# Varying a minibinder against thioredoxin

The target was a thioredoxin from Actinomycetota: MSHSRDVTDASFQADVLDAEKTVIVDFWAPWCGPCKAVSPVLDQIAAENPGIELVKIDVDDNPEIAMKYKITSIPAMKVFQKGEVVKTVIGAKPKPALEQEFADFLK

The starting design was a helical minibinder of 77 residues: DEAAYIRRLREVALQAMILAKAIEKGGGAPVSELMRLAREKLRFYRENKAGFDGLPEHERRTVEEIMAVLRRFLRNN

In silico complex, binder last:
Amino acid sequence: MSHSRDVTDASFQADVLDAEKTVIVDFWAPWCGPCKAVSPVLDQIAAENPGIELVKIDVDDNPEIAMKYKITSIPAMKVFQKGEVVKTVIGAKPKPALEQEFADFLK
Amino acid sequence: DEAAYIRRLREVALQAMILAKAIEKGGGAPVSELMRLAREKLRFYRENKAGFDGLPEHERRTVEEIMAVLRRFLRNN
Repeated sequence: MSHSRDVTDASFQADVLDAEKTVIVDFWAPWCGPCKAVSPVLDQIAAENPGIELVKIDVDDNPEIAMKYKITSIPAMKVFQKGEVVKTVIGAKPKPALEQEFADFLK
Repeated sequence: DEAAYIRRLREVALQAMILAKAIEKGGGAPVSELMRLAREKLRFYRENKAGFDGLPEHERRTVEEIMAVLRRFLRNN
């Protein structure tokens, strides 16, 4: 069951760029099967690591942020700290692989 | 190789879809920049038409709809 928050073009500054916690942003779309496969894995990682926050942004409805961050493939996960992208992970991956990708931020 | 080329076609299709959505919502970028990007995507589409025609039918139709949005935008601006 997903408990991640939805963010939009309008809310991205406040919800992601101005956030104090590390934020993992999941770029997705309703037609994207692999996006749906990765969502519960990301939810589990976020639940296990309360120092990070997981948010989702639908690229169909929020093209301005998707253009700004030059999204060319989904799912795409970008890690933000202090308003800056510090990591990008492309593609659905099993939980251990995602944990390895995010390891520096899960402490 | 062919897999890398098909991957490139799909990347450009996603970029074009995002551009078409931004055009339809009327936000985010100057009209001149949106026009430049639309011309770039349409040129790539024309130059790679055979490649796009080889995609599965649902993807092909989606790409055609996207390009129609971009063409309409350029006609109207």

The site combined a short target helix, carrying Pro63, Ala66 and Met67, with the loops around it. The binder's first helix lay across this surface. At one end, its Leu14 rested against target Trp31, Thr72, Ser73 and Ile74. In the middle, its Ile18 met the short helix, and farther along its Lys25 hydrogen-bonded to the backbone of target Asp61.

All structures and binding outcomes here were computed predictions, and none came from an experiment. Each step made one or more replacements in the best design so far, which we will call the reference.

## Step 1: L14V

L14V was predicted to bind far worse than the start. Binder Leu14 had touched target Trp31 and the loop from Thr72 to Ile74, but with valine the binder could not be placed reliably. Valine is shorter and branches close to the backbone, so it may have failed to reach that surface.

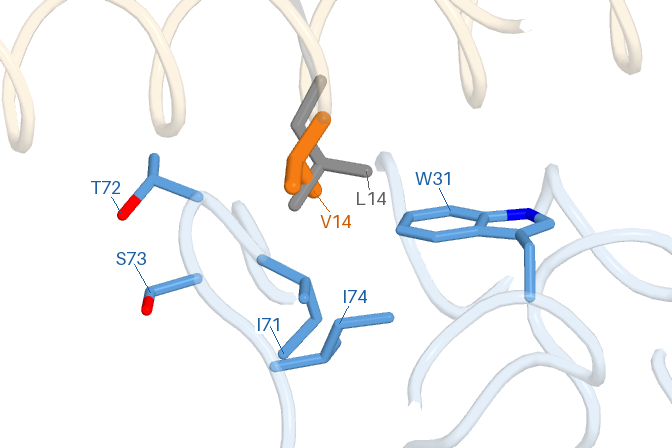
L14V, with the old side chain in gray, the new one in orange, and target Trp31 and Ile71 to Ile74 in blue. The close-ups each come from a single predicted structure, whose polar contacts are dashed; the discussion ignores those that don't recur across predictions.

## Step 2: K21W

The calculation strongly disfavored K21W. Binder Lys21 had lain against target Pro63, whereas the variant had no dependable binding position. A rigid indole ring may have been too bulky for a place that suited a slender, flexible chain.

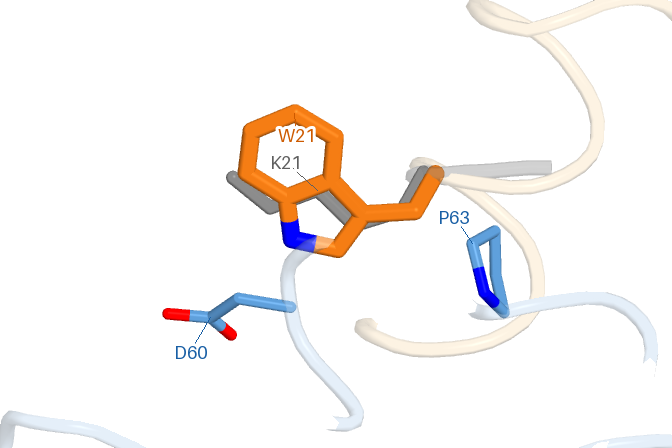
K21W laid onto the earlier design's pose, beside target Asp60 and Pro63.

## Step 3: I18W

I18W was expected to be a much weaker binder. The binder's Ile18 had covered a nonpolar patch formed by target Pro63, Ala66 and Met67. Tryptophan gave no convincing complex, perhaps because so large a side chain held the two helices apart.

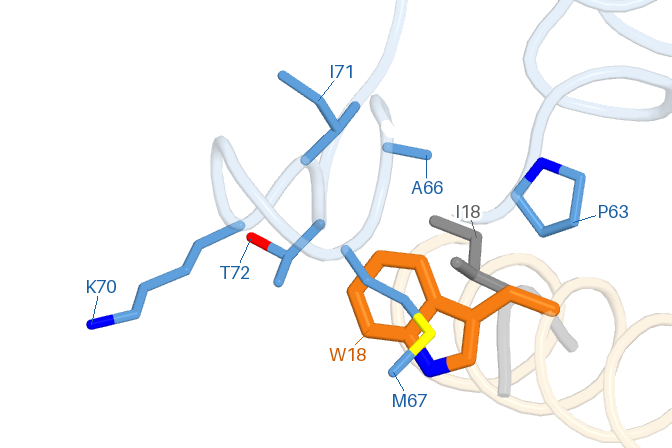
I18W among target residues including Pro63, Ala66 and Met67.

## Step 4: L14F

L14F was predicted to bind better, and it became the reference. Binder Phe14 kept leucine's contacts with target Thr72, Ser73 and Ile74, and exchanged Trp31 for Ile71. Elsewhere, binder Met17, Ile18 and Lys21 gained contacts with target Trp31, Val59 and Asp60, respectively. The benefit may therefore have come partly from how the whole helix settled.

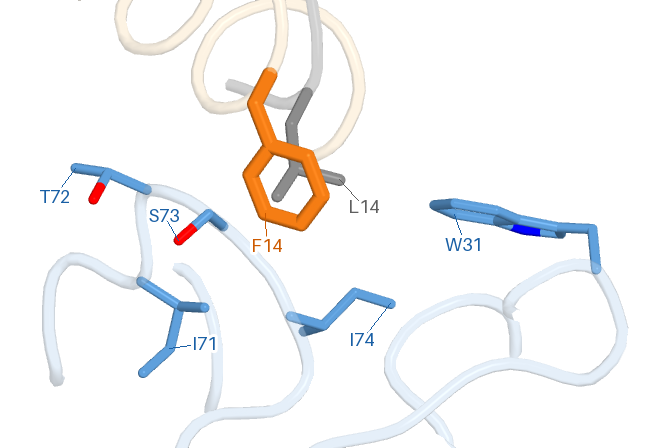
L14F beside target Trp31 and the loop from Ile71 to Ile74.

## Step 5: F14L+A22Y+F73Y

Together, F14L+A22Y+F73Y left predicted binding about the same, so the reference stood. Binder Leu14 traded target Ile71 for Trp31, Tyr22 added target Glu64 to alanine's contacts, and Tyr73, on the binder's third helix, made no lasting contact. Meanwhile, binder Glu11, Met17 and Ile18 lost touch with target Thr72, Trp31 and Val59, respectively. Gains and losses may have cancelled.

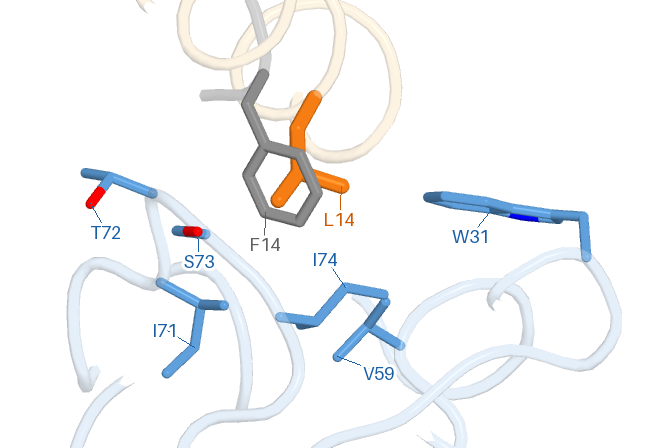
F14L with target Trp31, Val59 and Ile71 to Ile74.

## Step 6: E11S

E11S was disfavored by the calculation. Binder Glu11 had leaned on target Thr72, but the variant sat differently, with its Ser11 against target Pro63. That shift suggested that the longer, charged glutamate helped to position this end of the helix.

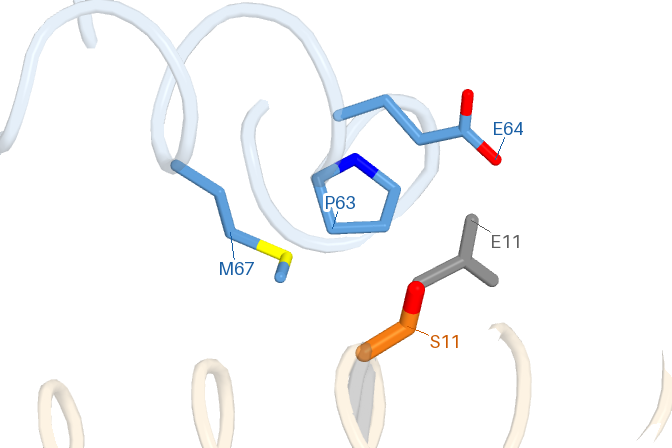
E11S, with the old binder laid onto the new pose, near target Pro63, Glu64 and Met67.

## Step 7: M17R

M17R was predicted to be helpful and was carried forward. Binder Arg17 lay against target Trp31, as methionine had, and also formed a salt bridge with target Asp60, while binder Lys21 gave up its own bridge to that residue. Arginine seemed to suit both neighbors, offering a long side chain to the aromatic ring and a positive tip to the carboxylate.

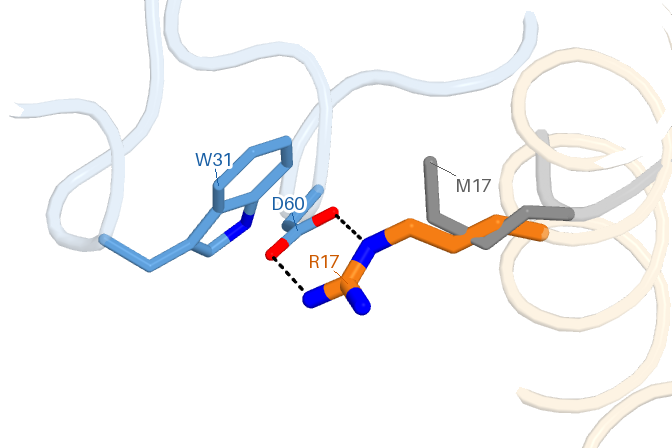
M17R beside target Trp31 and Asp60.

## Step 8: F14L+Q15E+A29K

The calculation favored F14L+Q15E+A29K, and all three replacements entered the reference. Binder Leu14 lost target Ile71 but kept Thr72 to Ile74, along with Trp31, which phenylalanine had by then also reached. Binder Glu15 touched target Thr72, as glutamine had.

In the binder's loop, Ala29 had made a backbone hydrogen bond to target Glu64, whereas Lys29 lay against target Met67. These exchanges did not clearly explain the gain, and no single replacement could be credited.

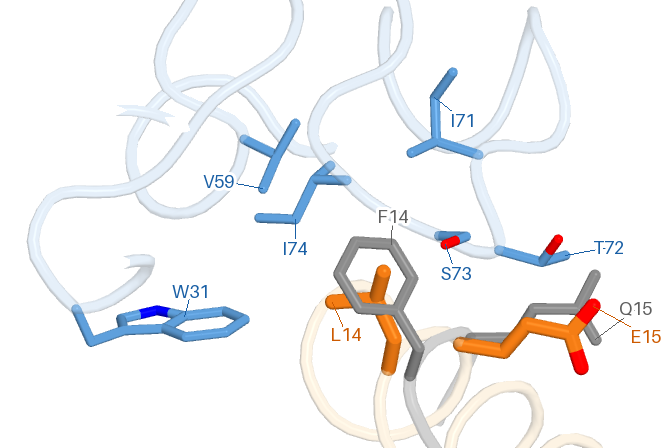
F14L+Q15E near target Trp31, Val59 and Ile71 to Ile74.

## Step 9: R75K

R75K was predicted to be harmless, but it brought no gain and was not kept. Neither arginine nor lysine at this position on the binder's third helix consistently touched the target, and the positive charge was preserved.

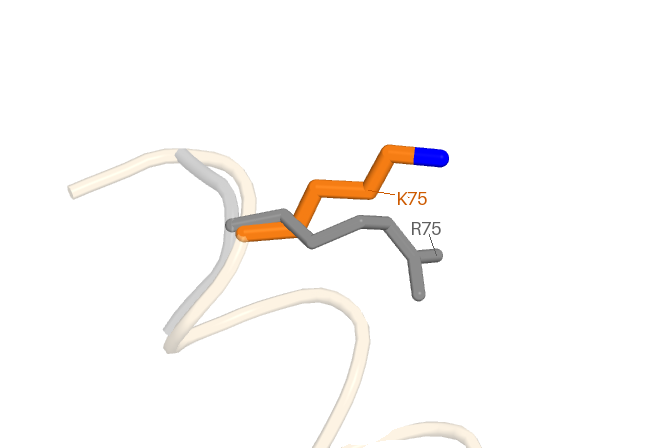
R75K, with no target residue near enough to draw.

## Step 10: E11L

With E11L, the design was expected to be a far weaker binder. Binder Leu11 touched target Thr72 just as glutamate had, so the contacts did not explain the drop. Possibly a polar, charged end suited this edge of the interface better than a hydrocarbon.

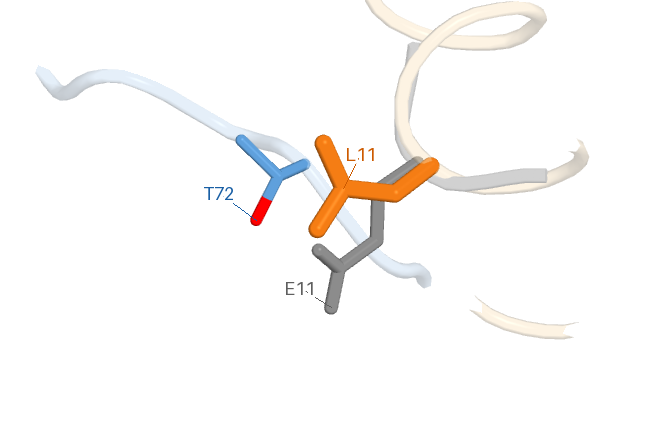
E11L next to target Thr72.

## Step 11: K25E

K25E was predicted to be very harmful. Binder Lys25 had formed a salt bridge with target Asp9 and a hydrogen bond to the backbone of Asp61. Glutamate stayed against target Pro63 but lost both polar interactions and placed a negative charge near target Asp9 and Glu64. Attraction had probably turned into repulsion.

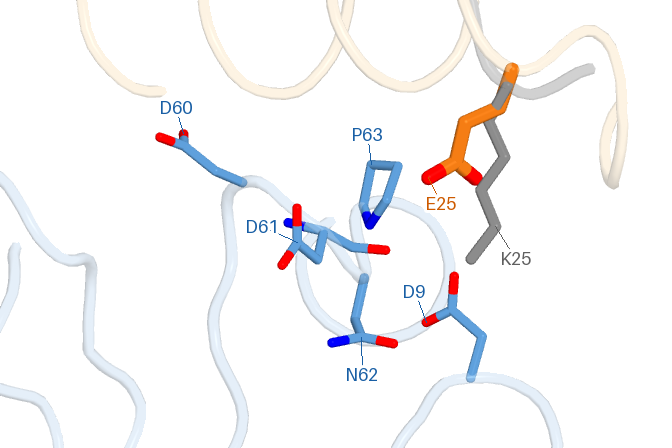
K25E with target Asp9 and Asp60 to Pro63.

## Step 12: L14T+R17F+K25Y

L14T+R17F+K25Y was heavily disfavored by the calculation, and no trustworthy arrangement emerged. The binder lost the leucine beside target Trp31 and the positive charges that had paired with target Asp60 and Asp9. Any of these losses could have mattered, and this step could not separate them.

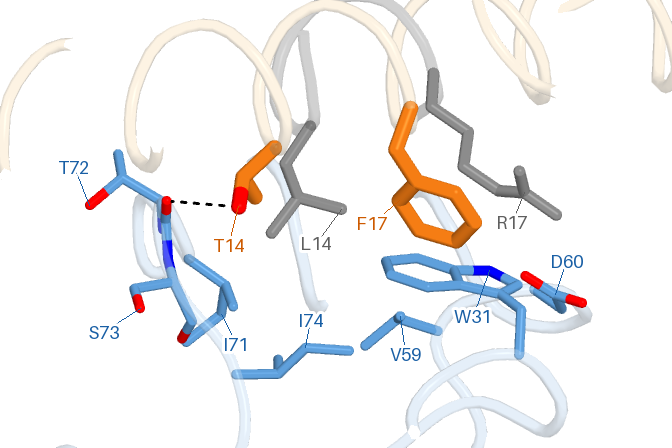
L14T+R17F among target residues including Trp31, Asp60 and Thr72.

## Step 13: R17M

R17M was predicted to bind much worse. Binder Met17 still touched target Trp31, but the salt bridge to target Asp60 disappeared, and binder Lys21 lost its contact with that aspartate too. This agreed with step 7 and suggested that covering the tryptophan was only part of arginine's contribution.

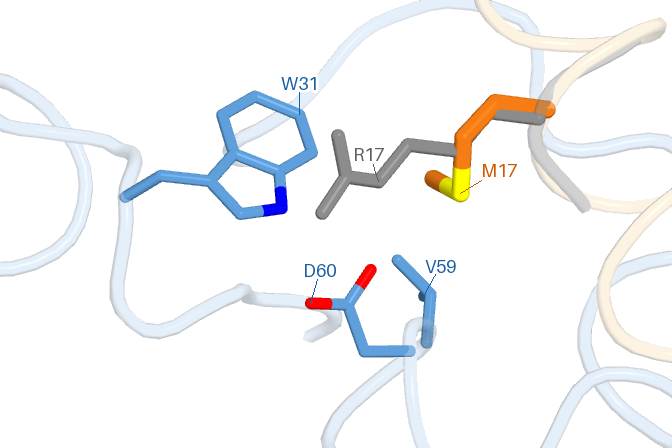
R17M near target Trp31, Val59 and Asp60.

## Step 14: R17V+I18L+K29N

A much weaker binder was expected from R17V+I18L+K29N. In the reference, binder Arg17 had paired with target Asp60, Ile18 had nestled among target Val59, Pro63, Ala66, Met67 and Ile71, and Lys29 had met target Met67. The variant's placement was uncertain. Losing arginine was a plausible cause, although leucine's different branching or the shorter loop side chain could have contributed.

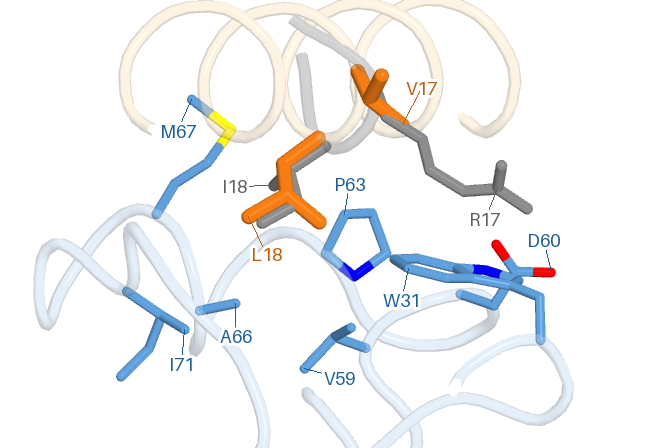
R17V+I18L with target residues including Trp31, Asp60, Pro63 and Met67.

## Step 15: A3D

The calculation was essentially indifferent to A3D, and the reference was unchanged. Position 3 lay near the beginning of the binder's first helix, where neither side chain engaged the target in a sustained way.

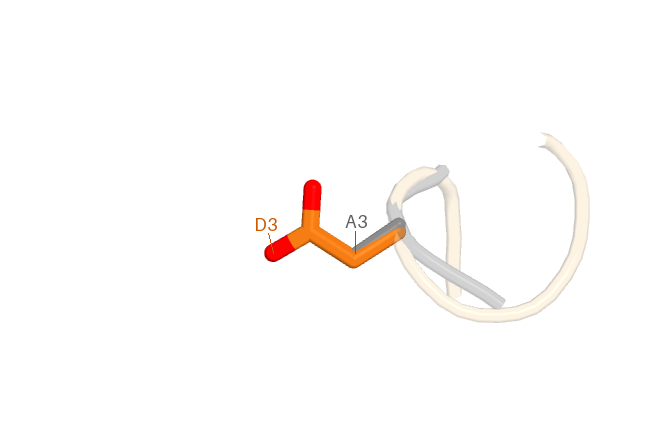
A3D, with no target residue close enough to show.

## Step 16: E11K+A22Y+K29A

E11K+A22Y+K29A was predicted to bind worse. Binder Lys11 still touched target Thr72, with the charge reversed. Binder Tyr22 reached beyond target Pro63 to Glu64 and Met67, while binder Ala29 lost lysine's contact with that methionine. Tyrosine's wider reach did not yield a net gain, but the responsible replacement could not be singled out.

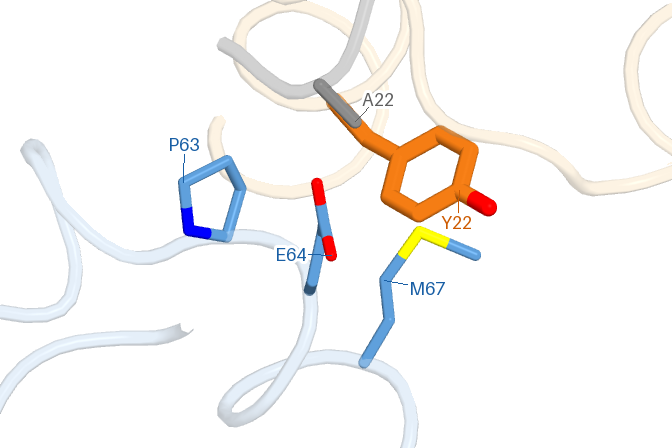
A22Y beside target Pro63, Glu64 and Met67.

## Step 17: E11D

E11D was predicted to be harmful. Binder Asp11 kept both the negative charge and the contact with target Thr72, so the contacts offered no explanation. Taken with the serine and leucine variants, the result suggested that glutamate's length and charge both mattered.

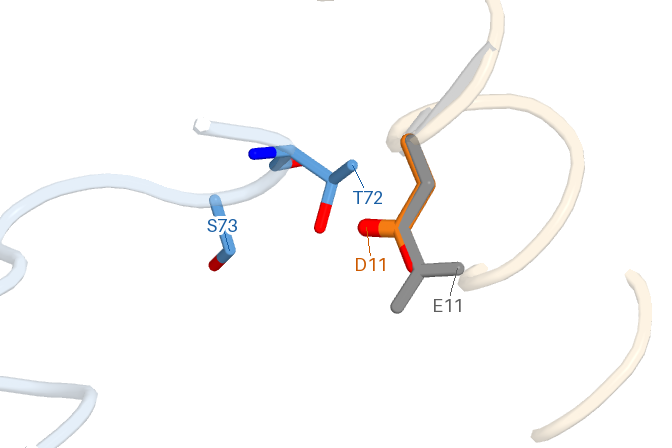
E11D next to target Thr72 and Ser73.

## What the predictions favored for this thioredoxin

The best design overall came from step 8: DEAAYIRRLREVALEARILAKAIEKGGGKPVSELMRLAREKLRFYRENKAGFDGLPEHERRTVEEIMAVLRRFLRNN

It differed from the start by Q15E+M17R+A29K, since position 14 had returned to leucine. It was predicted to bind far better than the start, with a confidently modelled interface.

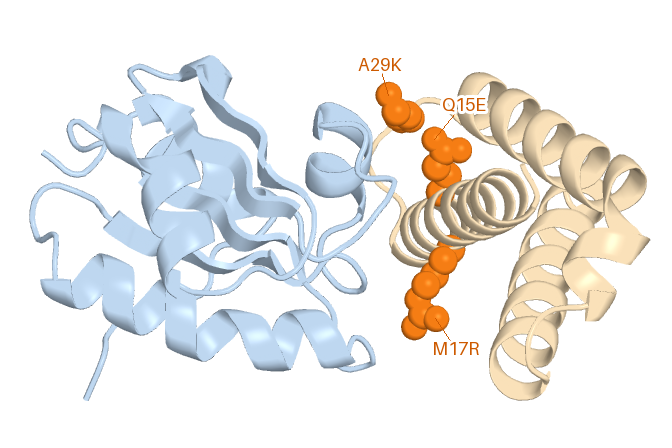
The whole final complex, with the target in pale blue, the binder in pale orange and the side chains changed by Q15E+M17R+A29K as orange spheres.

The predictions favored a binder helix with nonpolar side chains of the right size at positions 14 and 18. Position 14 accepted leucine or phenylalanine against the target loop around Thr72, with phenylalanine ahead in the only direct comparison. Isoleucine at 18 suited the patch around target Ala66 and Met67.

Beside this core, the calculation favored long, positive side chains facing the target's aspartates: binder Arg17 against target Trp31 and Asp60, and binder Lys25 toward target Asp9. At binder position 11, glutamate was preferred to every alternative tried. Binder Glu15 and Lys29 were supported only as part of a combination, while the replacements at positions 3 and 75, off the interface, made little difference.

The predictions argued against shrinking binder position 14 to valine, putting tryptophan at 18 or 21, giving up the glutamate at 11 or the charge at 17, and presenting a negative charge to the target's acidic edge from position 25.